Mutating a nanobody against a FIST domain-containing protein

The target was a FIST domain-containing protein from Pseudomonadota, possibly a single domain of it: MLHTTLISPHPETPTFLLTCTHTLQRTVIDPIHPAAVQDALGSQHLDLILLTAATELTLAAAEILHHRTGAPVLASNTLNETALPVARYLTDGEVVGLGPLAQTIYIPEGDIMCYALGSEGLLFTGPLFAGGATKHKANRTAIAKLGILPPDTTTHGGSTQGLPLGPLLEK

The starting nanobody, numbered sequentially along its chain, was: QVQLAESGGGLVQPGGSLRLSCSASGGFSDFLEVGWYRQAPGKQRELVASILLVKDPITNYADSVKGRFTISRDNVEKRVYLEMNNLKPEDTAVYYCNAYRKGREYWGQGTQVTVSS

Modelled complex:
Amino acid sequence: MLHTTLISPHPETPTFLLTCTHTLQRTVIDPIHPAAVQDALGSQHLDLILLTAATELTLAAAEILHHRTGAPVLASNTLNETALPVARYLTDGEVVGLGPLAQTIYIPEGDIMCYALGSEGLLFTGPLFAGGATKHKANRTAIAKLGILPPDTTTHGGSTQGLPLGPLLEK
Amino acid sequence: QVQLAESGGGLVQPGGSLRLSCSASGGFSDFLEVGWYRQAPGKQRELVASILLVKDPITNYADSVKGRFTISRDNVEKRVYLEMNNLKPEDTAVYYCNAYRKGREYWGQGTQVTVSS
């Protein structure tokens, strides 16, 4: 079971801290305030840093947080030209262990890596739906790739915190 | 080698204001983050405020200081400030400047802030 905490709200890349309740593995998705993540962790270990999108904010915060915690950074293999030491570059359809397993789903429009946790009914989409569900009604890749997921999948990202996936994919 | 210097601490009455200043030798042009931490006697050092020095800088504040404290950067004076308003006795601590640049962290020596009637 995965406990999800919103650390830093943001219209495009809100920061989530994930804790596996069985293994106590801790993963942050899209850090933007490294100090805020450290405060939430206290003395607890951070095991993993995931990026859904490579923005000036997420790249800077991930670099600092990696330096301070040693946690490896995983990001899309489309990421270039950064000082950030990425431990593993991700492609579409890979598996990442957060405790529960996450499947990567790459959306080329916007260069976004989504993380789907099927056993938890969770999906992390970063900026994919930022600006509301109707912004993406023409995004055929997201409809095709995410449409195979249960429509009641709890979706977390910009403008979509805790929303069911089905309505987000509709025109 | 970067050295950080804090100034602006002192004794102030409850409800008063202080402005802390942090300077770095050579300025902050290559830094990604500057922050203020504080440590009261017998307590662990805690974050007060931070500023991420990206193109459009973003700030973060501890819940205990939101609405009362403001962190800002002045590129002309090459300083980072912590403006502290409506000070309370629980704000009494040594305040430290912290900064991150390219795999290294730097800390100042600290400046005492005392809020007492």

All structures and binding outcomes here came from prediction, and none was measured.

Trial 1. Leu32Trp in CDR1 and Val54Ile in CDR2 enlarged binder residues that rested on target Ile64 and Glu56, respectively. With this pair, modelled binding dropped sharply from that of the starting design, which remained the baseline. The nanobody could no longer be placed reliably on the target. Crowding by the indole was a possible cause, but neither mutation was tested alone.

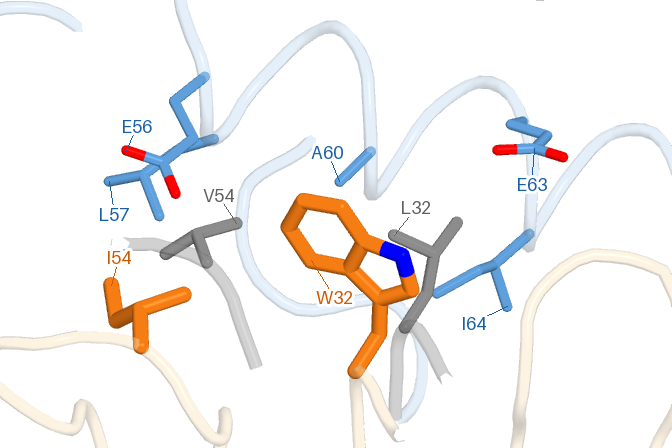
Leu32Trp and Val54Ile, with old side chains in gray, new ones in orange, and target Glu56, Leu57, Ala60, Glu63 and Ile64 in blue. Here and below, any dashes link polar atoms that lie close in one sampled model; some don't hold up in repeat predictions, and the text doesn't count them.

Trial 2. Lys55Ser and Thr59Ser in CDR2 came with Glu105Asp in CDR3. Lys55 had hydrogen-bonded through its backbone to target Glu56, Thr59 had grazed target His33, and Glu105 had lain against target His67 and Arg68, forming a salt bridge with the arginine. Affinity was predicted to increase greatly, and this became the baseline. Ser55 kept the backbone bond and added a side-chain bond to Glu56, while Asp105 kept the salt bridge and hydrogen-bonded to His67. Ser59 stayed marginal. The shorter side chains at 55 and 105 may have placed their polar groups better, though the credit could not be divided.

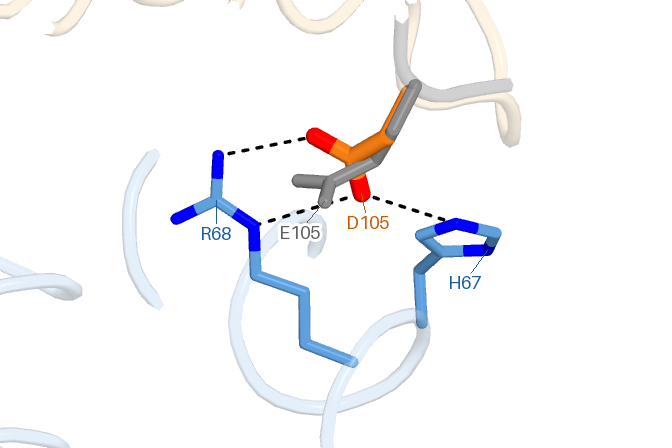
Glu105Asp beside target His67 and Arg68.

Trial 3. Leu32Glu put a charge where leucine had contacted target Ala60 and Ile64. The mutant showed enhanced predicted binding and was carried forward. Glu32 still lay on Ile64, but close to the like charge of target Glu63. Binder Glu33 gained a hydrogen bond to the backbone of target Ala35, and binder Leu47 gained contact with target Asp39, while binder Leu52 left Ala60. The glutamate's own contacts did not explain the gain, which may have come from these adjustments elsewhere.

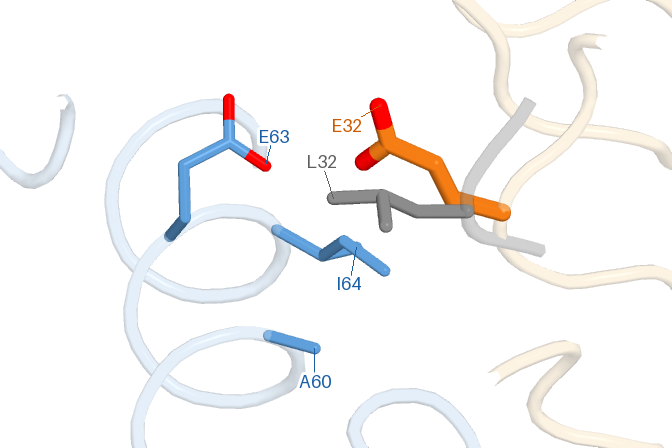
Leu32Glu with target Ala60, Glu63 and Ile64.

Trial 4. Ser50Trp, Ser55Gly and Asp105Gly changed a residue that brushed target His33 and Ala35, along with the polar partners of target Glu56 and Arg68. The computed effect on binding was strongly negative, and the baseline stood. In a shifted pose, Trp50 lay against target Ile32 and His33 and bonded to the Ile32 backbone, and binder Glu32 paired with Arg68. Neither glycine held a contact, and binder Leu47 left target Ala35 and Asp39. The new interactions apparently could not repay those lost.

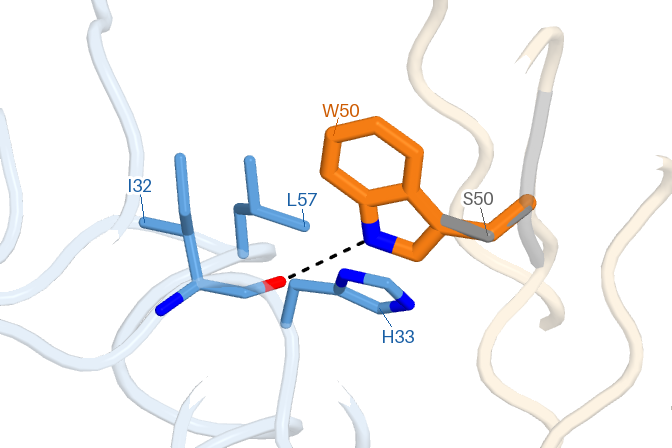
Ser50Trp near target Ile32, His33 and Leu57, with the old binder superimposed on the new pose.

Trial 5. Tyr100Ile and Gly103Ser altered CDR3, where the tyrosine had spanned target Ile64, His67 and Arg68 and the glycine had only skimmed His67. Binding fell steeply in the model, and the pair was dropped. Ile100 reached only Arg68, although Ser103 now met His67. A short, branched side chain probably could not cover the helix as the ring had, but the serine's share was unknown.

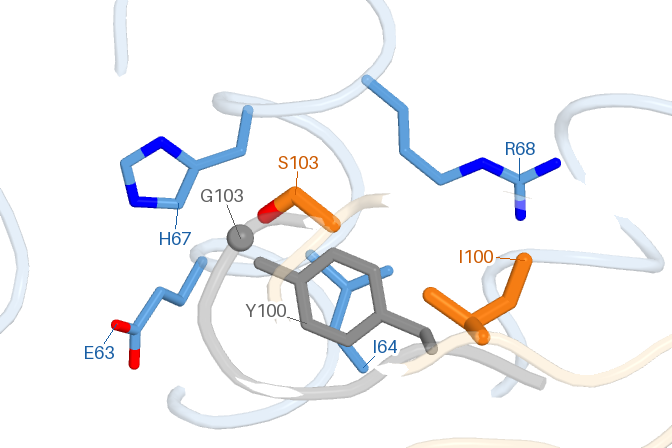
Tyr100Ile and Gly103Ser with target Glu63, Ile64, His67 and Arg68.

Trial 6. Tyr100Phe and Gly103Arg replaced the same ring over target Ile64, His67 and Arg68 and the same glycine near His67. Affinity was expected to increase, and both mutations entered the baseline. Phe100 preserved the tyrosine's packing, suggesting that the hydroxyl was dispensable, and Arg103 settled against His67. The long arginine may have buried more of the histidine, though either mutation could have supplied the gain.

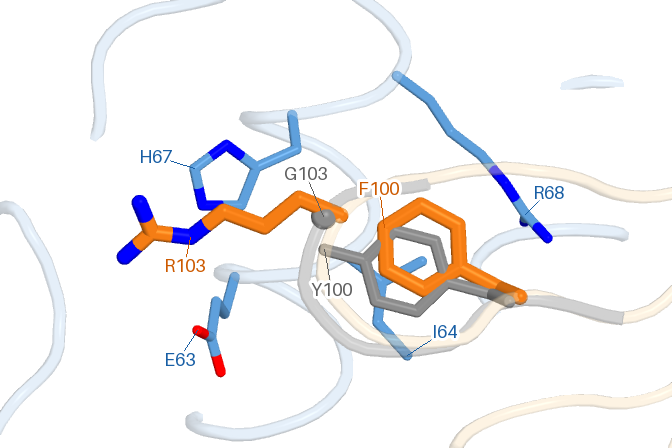
Tyr100Phe and Gly103Arg with target Glu63, Ile64, His67 and Arg68.

Trial 7. Ser50Thr added a methyl group to a residue in glancing contact with target His33 and Ala35. The mutant's predicted binding was diminished, so serine stayed. Thr50 pressed against Ala35, and binder Glu33 lost its hydrogen bond to that residue's backbone. Even this little extra bulk seemed to disturb a more useful interaction nearby.

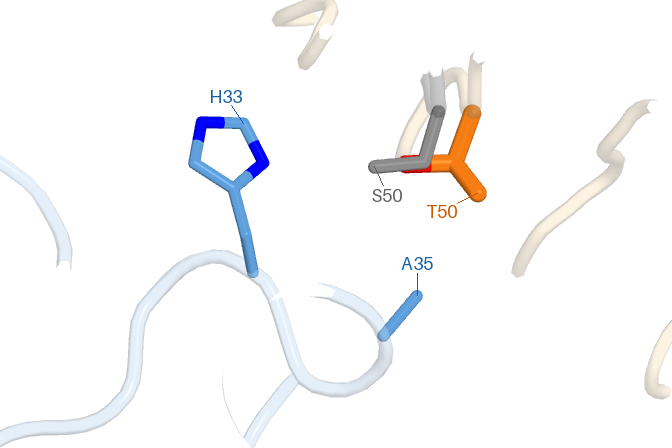
Ser50Thr beside target His33 and Ala35.

Trial 8. Ser55Lys, Arg103Gly and Asp105Glu restored the starting residues at positions contacting target Glu56, His67 and Arg68, respectively. The effect on modelled binding was markedly negative, and none was kept. Lys55 retained only the backbone bond, while Gly103 and Glu105 had no stable partner. Binder Leu52 and Val54 came off target Leu57, and binder Asp56 approached the like-charged target Glu56. Loosening across both CDR2 and CDR3 was the likely cause.

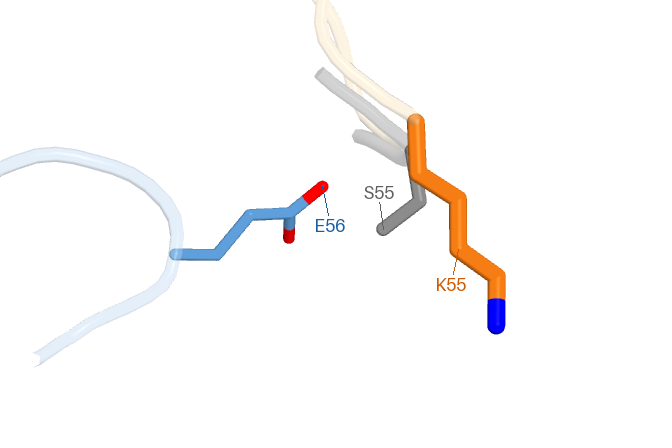
Ser55Lys beside target Glu56.

Trial 9. Val54Thr, Arg103Lys and Asp105Gly replaced the valine lying on target Glu56 and Leu57, the arginine on target His67 and the aspartate paired with target Arg68. Computed binding dropped far below the baseline, which was retained. No dependable pose emerged to explain this. Glycine could not have made the salt bridge, and threonine may have suited the leucine poorly, but no mutation could be singled out.

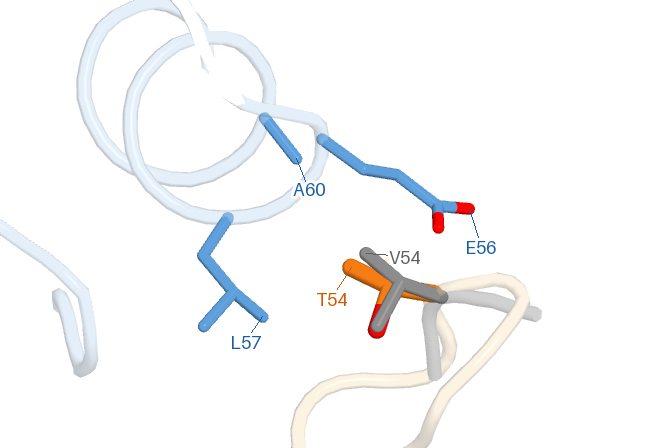
Val54Thr near target Glu56, Leu57 and Ala60, with the variant superimposed on the earlier design's pose.

Trial 10. Glu32Pro, Val54Met and Phe100Trp came together. Glu32 and Phe100 had shared target Ile64, the ring also covering His67 and Arg68, while Val54 had touched target Glu56 and Leu57. Affinity was predicted to decrease greatly, and the variant was set aside. Its placement was too uncertain to read contacts from. Proline may have distorted CDR1, or the larger side chains may not have fitted.

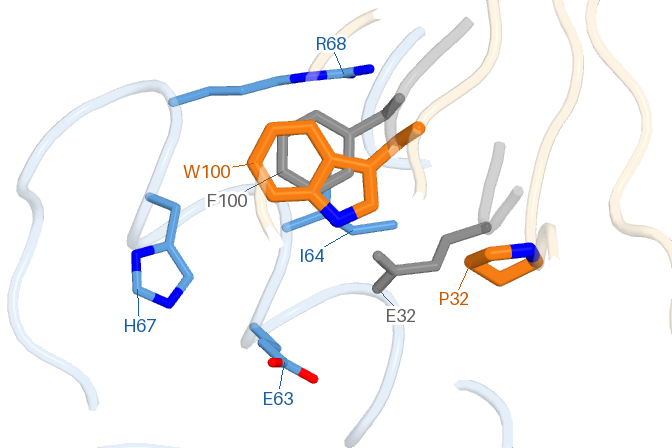
Phe100Trp and Glu32Pro with target Glu63, Ile64, His67 and Arg68.

Trial 11. Glu32Phe exchanged the acid on target Ile64, close to target Glu63, for an aromatic ring. The mutant showed greatly diminished binding in the model, and glutamate stayed. Phe32 packed broadly against target Pro34, Leu57, Ala60, Ala61 and Ile64, but binder Leu52 left Leu57 and binder Ser55 lost its hydrogen bonds to target Glu56. The ring appeared to occupy this hydrophobic patch at the expense of CDR2.

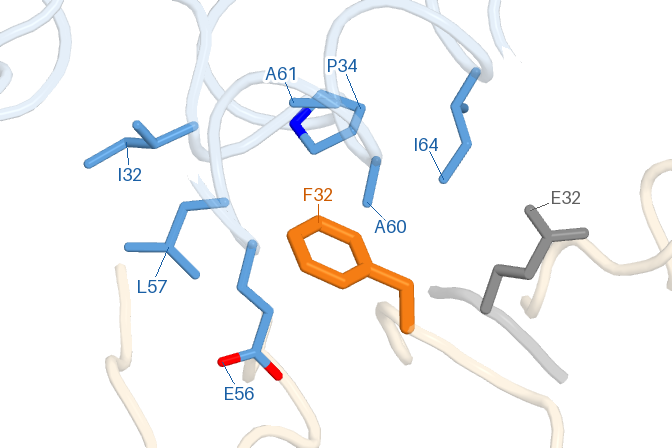
Glu32Phe among target Ile32, Pro34, Glu56, Leu57, Ala60, Ala61 and Ile64.

Trial 12. Ile58Trp enlarged a CDR2 residue nestled against target Ile32, His33 and Leu57. The predicted effect on binding was strongly negative, leaving the baseline unchanged. Trp58 kept His33 and Leu57, added a backbone hydrogen bond to His33 and reached target His10 and Pro11. However, it gave up Ile32, and binder Val54 lost Leu57. The compact isoleucine probably fitted this hydrophobic cluster better.

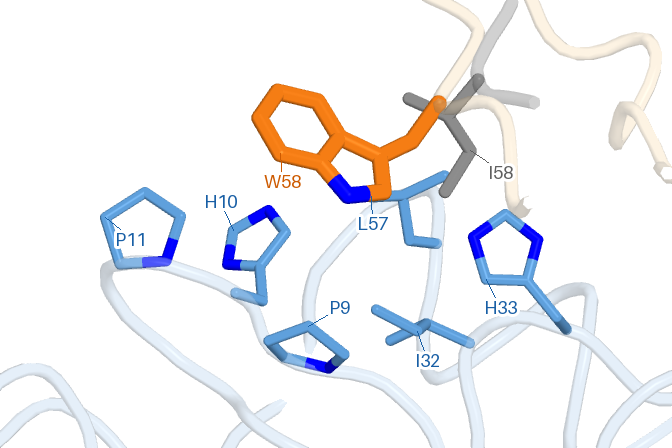
Ile58Trp with target Pro9, His10, Pro11, Ile32, His33 and Leu57.

Trial 13. Glu33Met was combined with Ser55Lys. Glu33 had lain against target Pro34 and Ala35, bonded to the Ala35 backbone and formed a salt bridge with target Arg68, while Ser55 had held target Glu56. Modelled binding fell a long way, and neither mutation was kept. Met33 made only nonpolar contacts, with target Pro34 and Ile64, and binder Glu32 lost Ile64. Lys55 kept just its backbone bond. The missing polar interactions probably outweighed the methionine's packing.

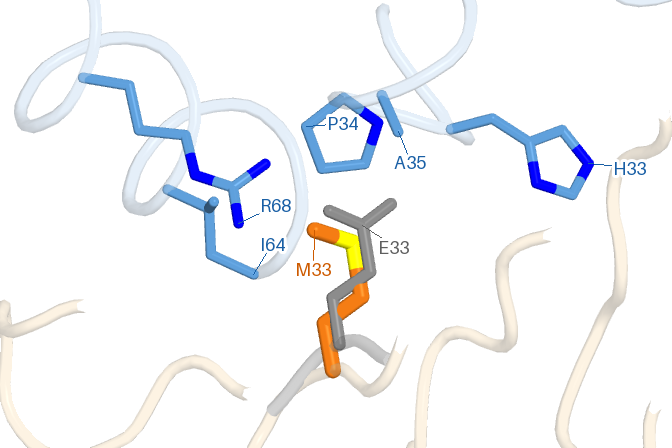
Glu33Met with target His33, Pro34, Ala35, Ile64 and Arg68.

Trial 14. Glu32Val put a small hydrophobic residue in place of the acid beside target Glu63 and Ile64. Affinity was expected to decrease substantially, so the baseline held. Val32 touched target Ala60 and Ile64, as the original leucine had. Binder Glu33 lost its bond to target Ala35, binder Leu47 left target Asp39, and binder Phe100 left target Arg68. This largely reversed trial 3, supporting the idea that Glu32 helped seat other residues.

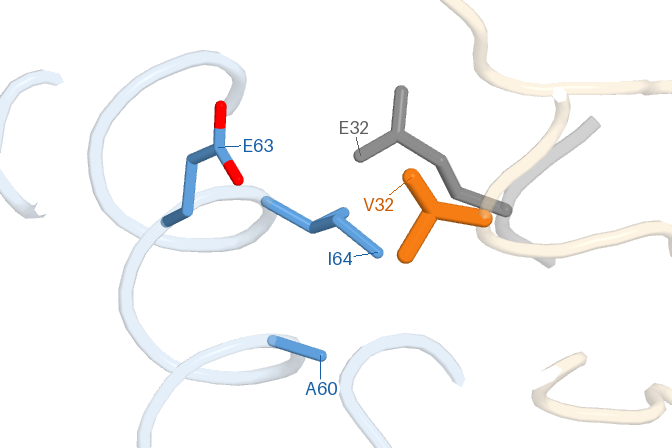
Glu32Val with target Ala60, Glu63 and Ile64.

Trial 15. Glu33Gly removed the side chain that linked target Pro34 and Ala35 with target Arg68. The mutant's computed binding was severely diminished, and it went no further. No trustworthy pose was found. As a lone mutation, it suggested that Glu33 anchored the interface, although added loop flexibility from glycine could have contributed.

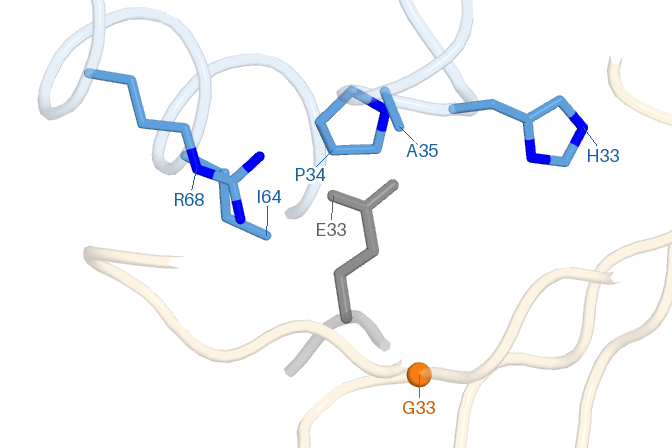
Glu33Gly with target His33, Pro34, Ala35, Ile64 and Arg68.

Trial 16. Asn98Ile and Arg103Gln changed an asparagine at the fringe of target Arg68 and the arginine resting on target His67. The modelled effect on binding was heavily negative, and both were discarded. Ile98 made no lasting contact, whereas Gln103 stayed on His67 and added a hydrogen bond to it. These contacts did not account for so large a loss.

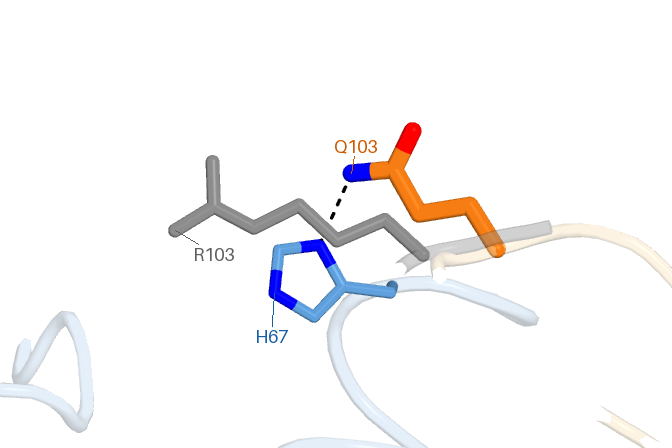
Arg103Gln beside target His67.

Trial 17. Phe100Tyr and Asp105Glu added a hydroxyl to the ring over target Ile64, His67 and Arg68 and lengthened the acid paired with Arg68. Predicted binding dropped, and the baseline was kept. Tyr100 touched only Arg68, Glu105 found no steady partner, and binder Leu52 and Val54 slipped off target Leu57. Both residues had engaged the target more fully in the starting design, so their fit probably depended on the surrounding sequence.

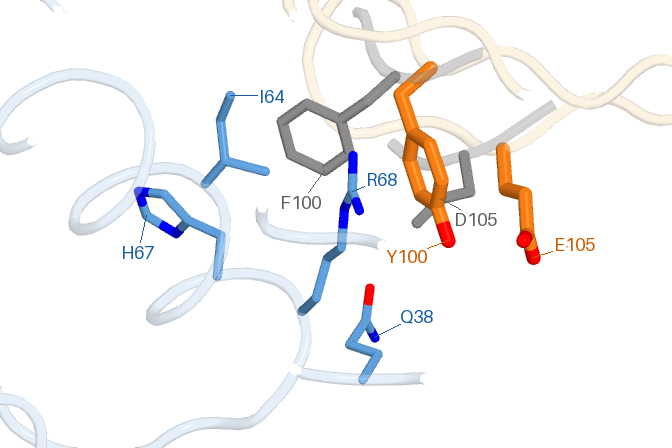
Phe100Tyr and Asp105Glu with target Gln38, Ile64, His67 and Arg68.

The best design overall came from trial 6 and carried Leu32Glu, Lys55Ser, Thr59Ser, Tyr100Phe, Gly103Arg and Glu105Asp. Its interface was modelled with confidence, and its predicted binding was far better than at the start. Its sequence was: QVQLAESGGGLVQPGGSLRLSCSASGGFSDFEEVGWYRQAPGKQRELVASILLVSDPISNYADSVKGRFTISRDNVEKRVYLEMNNLKPEDTAVYYCNAFRKRRDYWGQGTQVTVSS

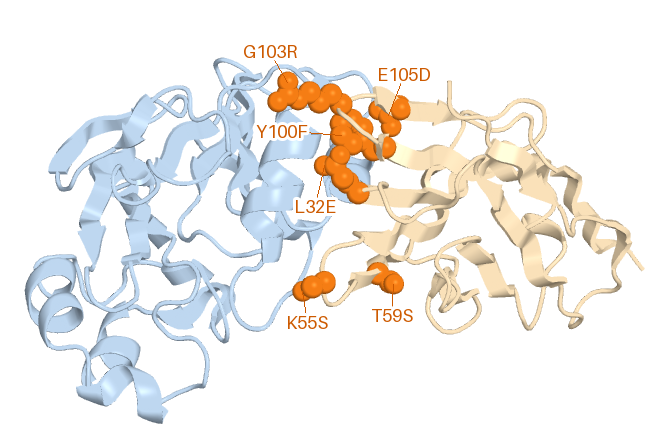
The final complex, with the target in pale blue, the binder in pale orange and side chains that differ from the start as orange spheres.

Against this target, the predictions favored acidic partners for target Arg68: glutamate at binder position 33, which also reached the target Ala35 backbone, and aspartate at 105. They favored phenylalanine at 100 across target Ile64, His67 and Arg68, with arginine at 103 against His67. In CDR2 they favored serine at 55 to hydrogen-bond with target Glu56, and the aliphatic Leu52, Val54 and Ile58 around target Leu57. Framework Leu47 and Asn60 also made contact but were never varied, and the preferences at 54, 55, 100, 103 and 105 rested on combined mutations only.

At binder position 32, glutamate was preferred to leucine, valine or phenylalanine despite the nearby target Glu63. The predictions disfavored extra bulk at 50 or 58, and every variant that placed glycine at 33, 55 or 105. Added hydrophobic contact repeatedly came with weaker predicted binding when established interactions elsewhere were lost.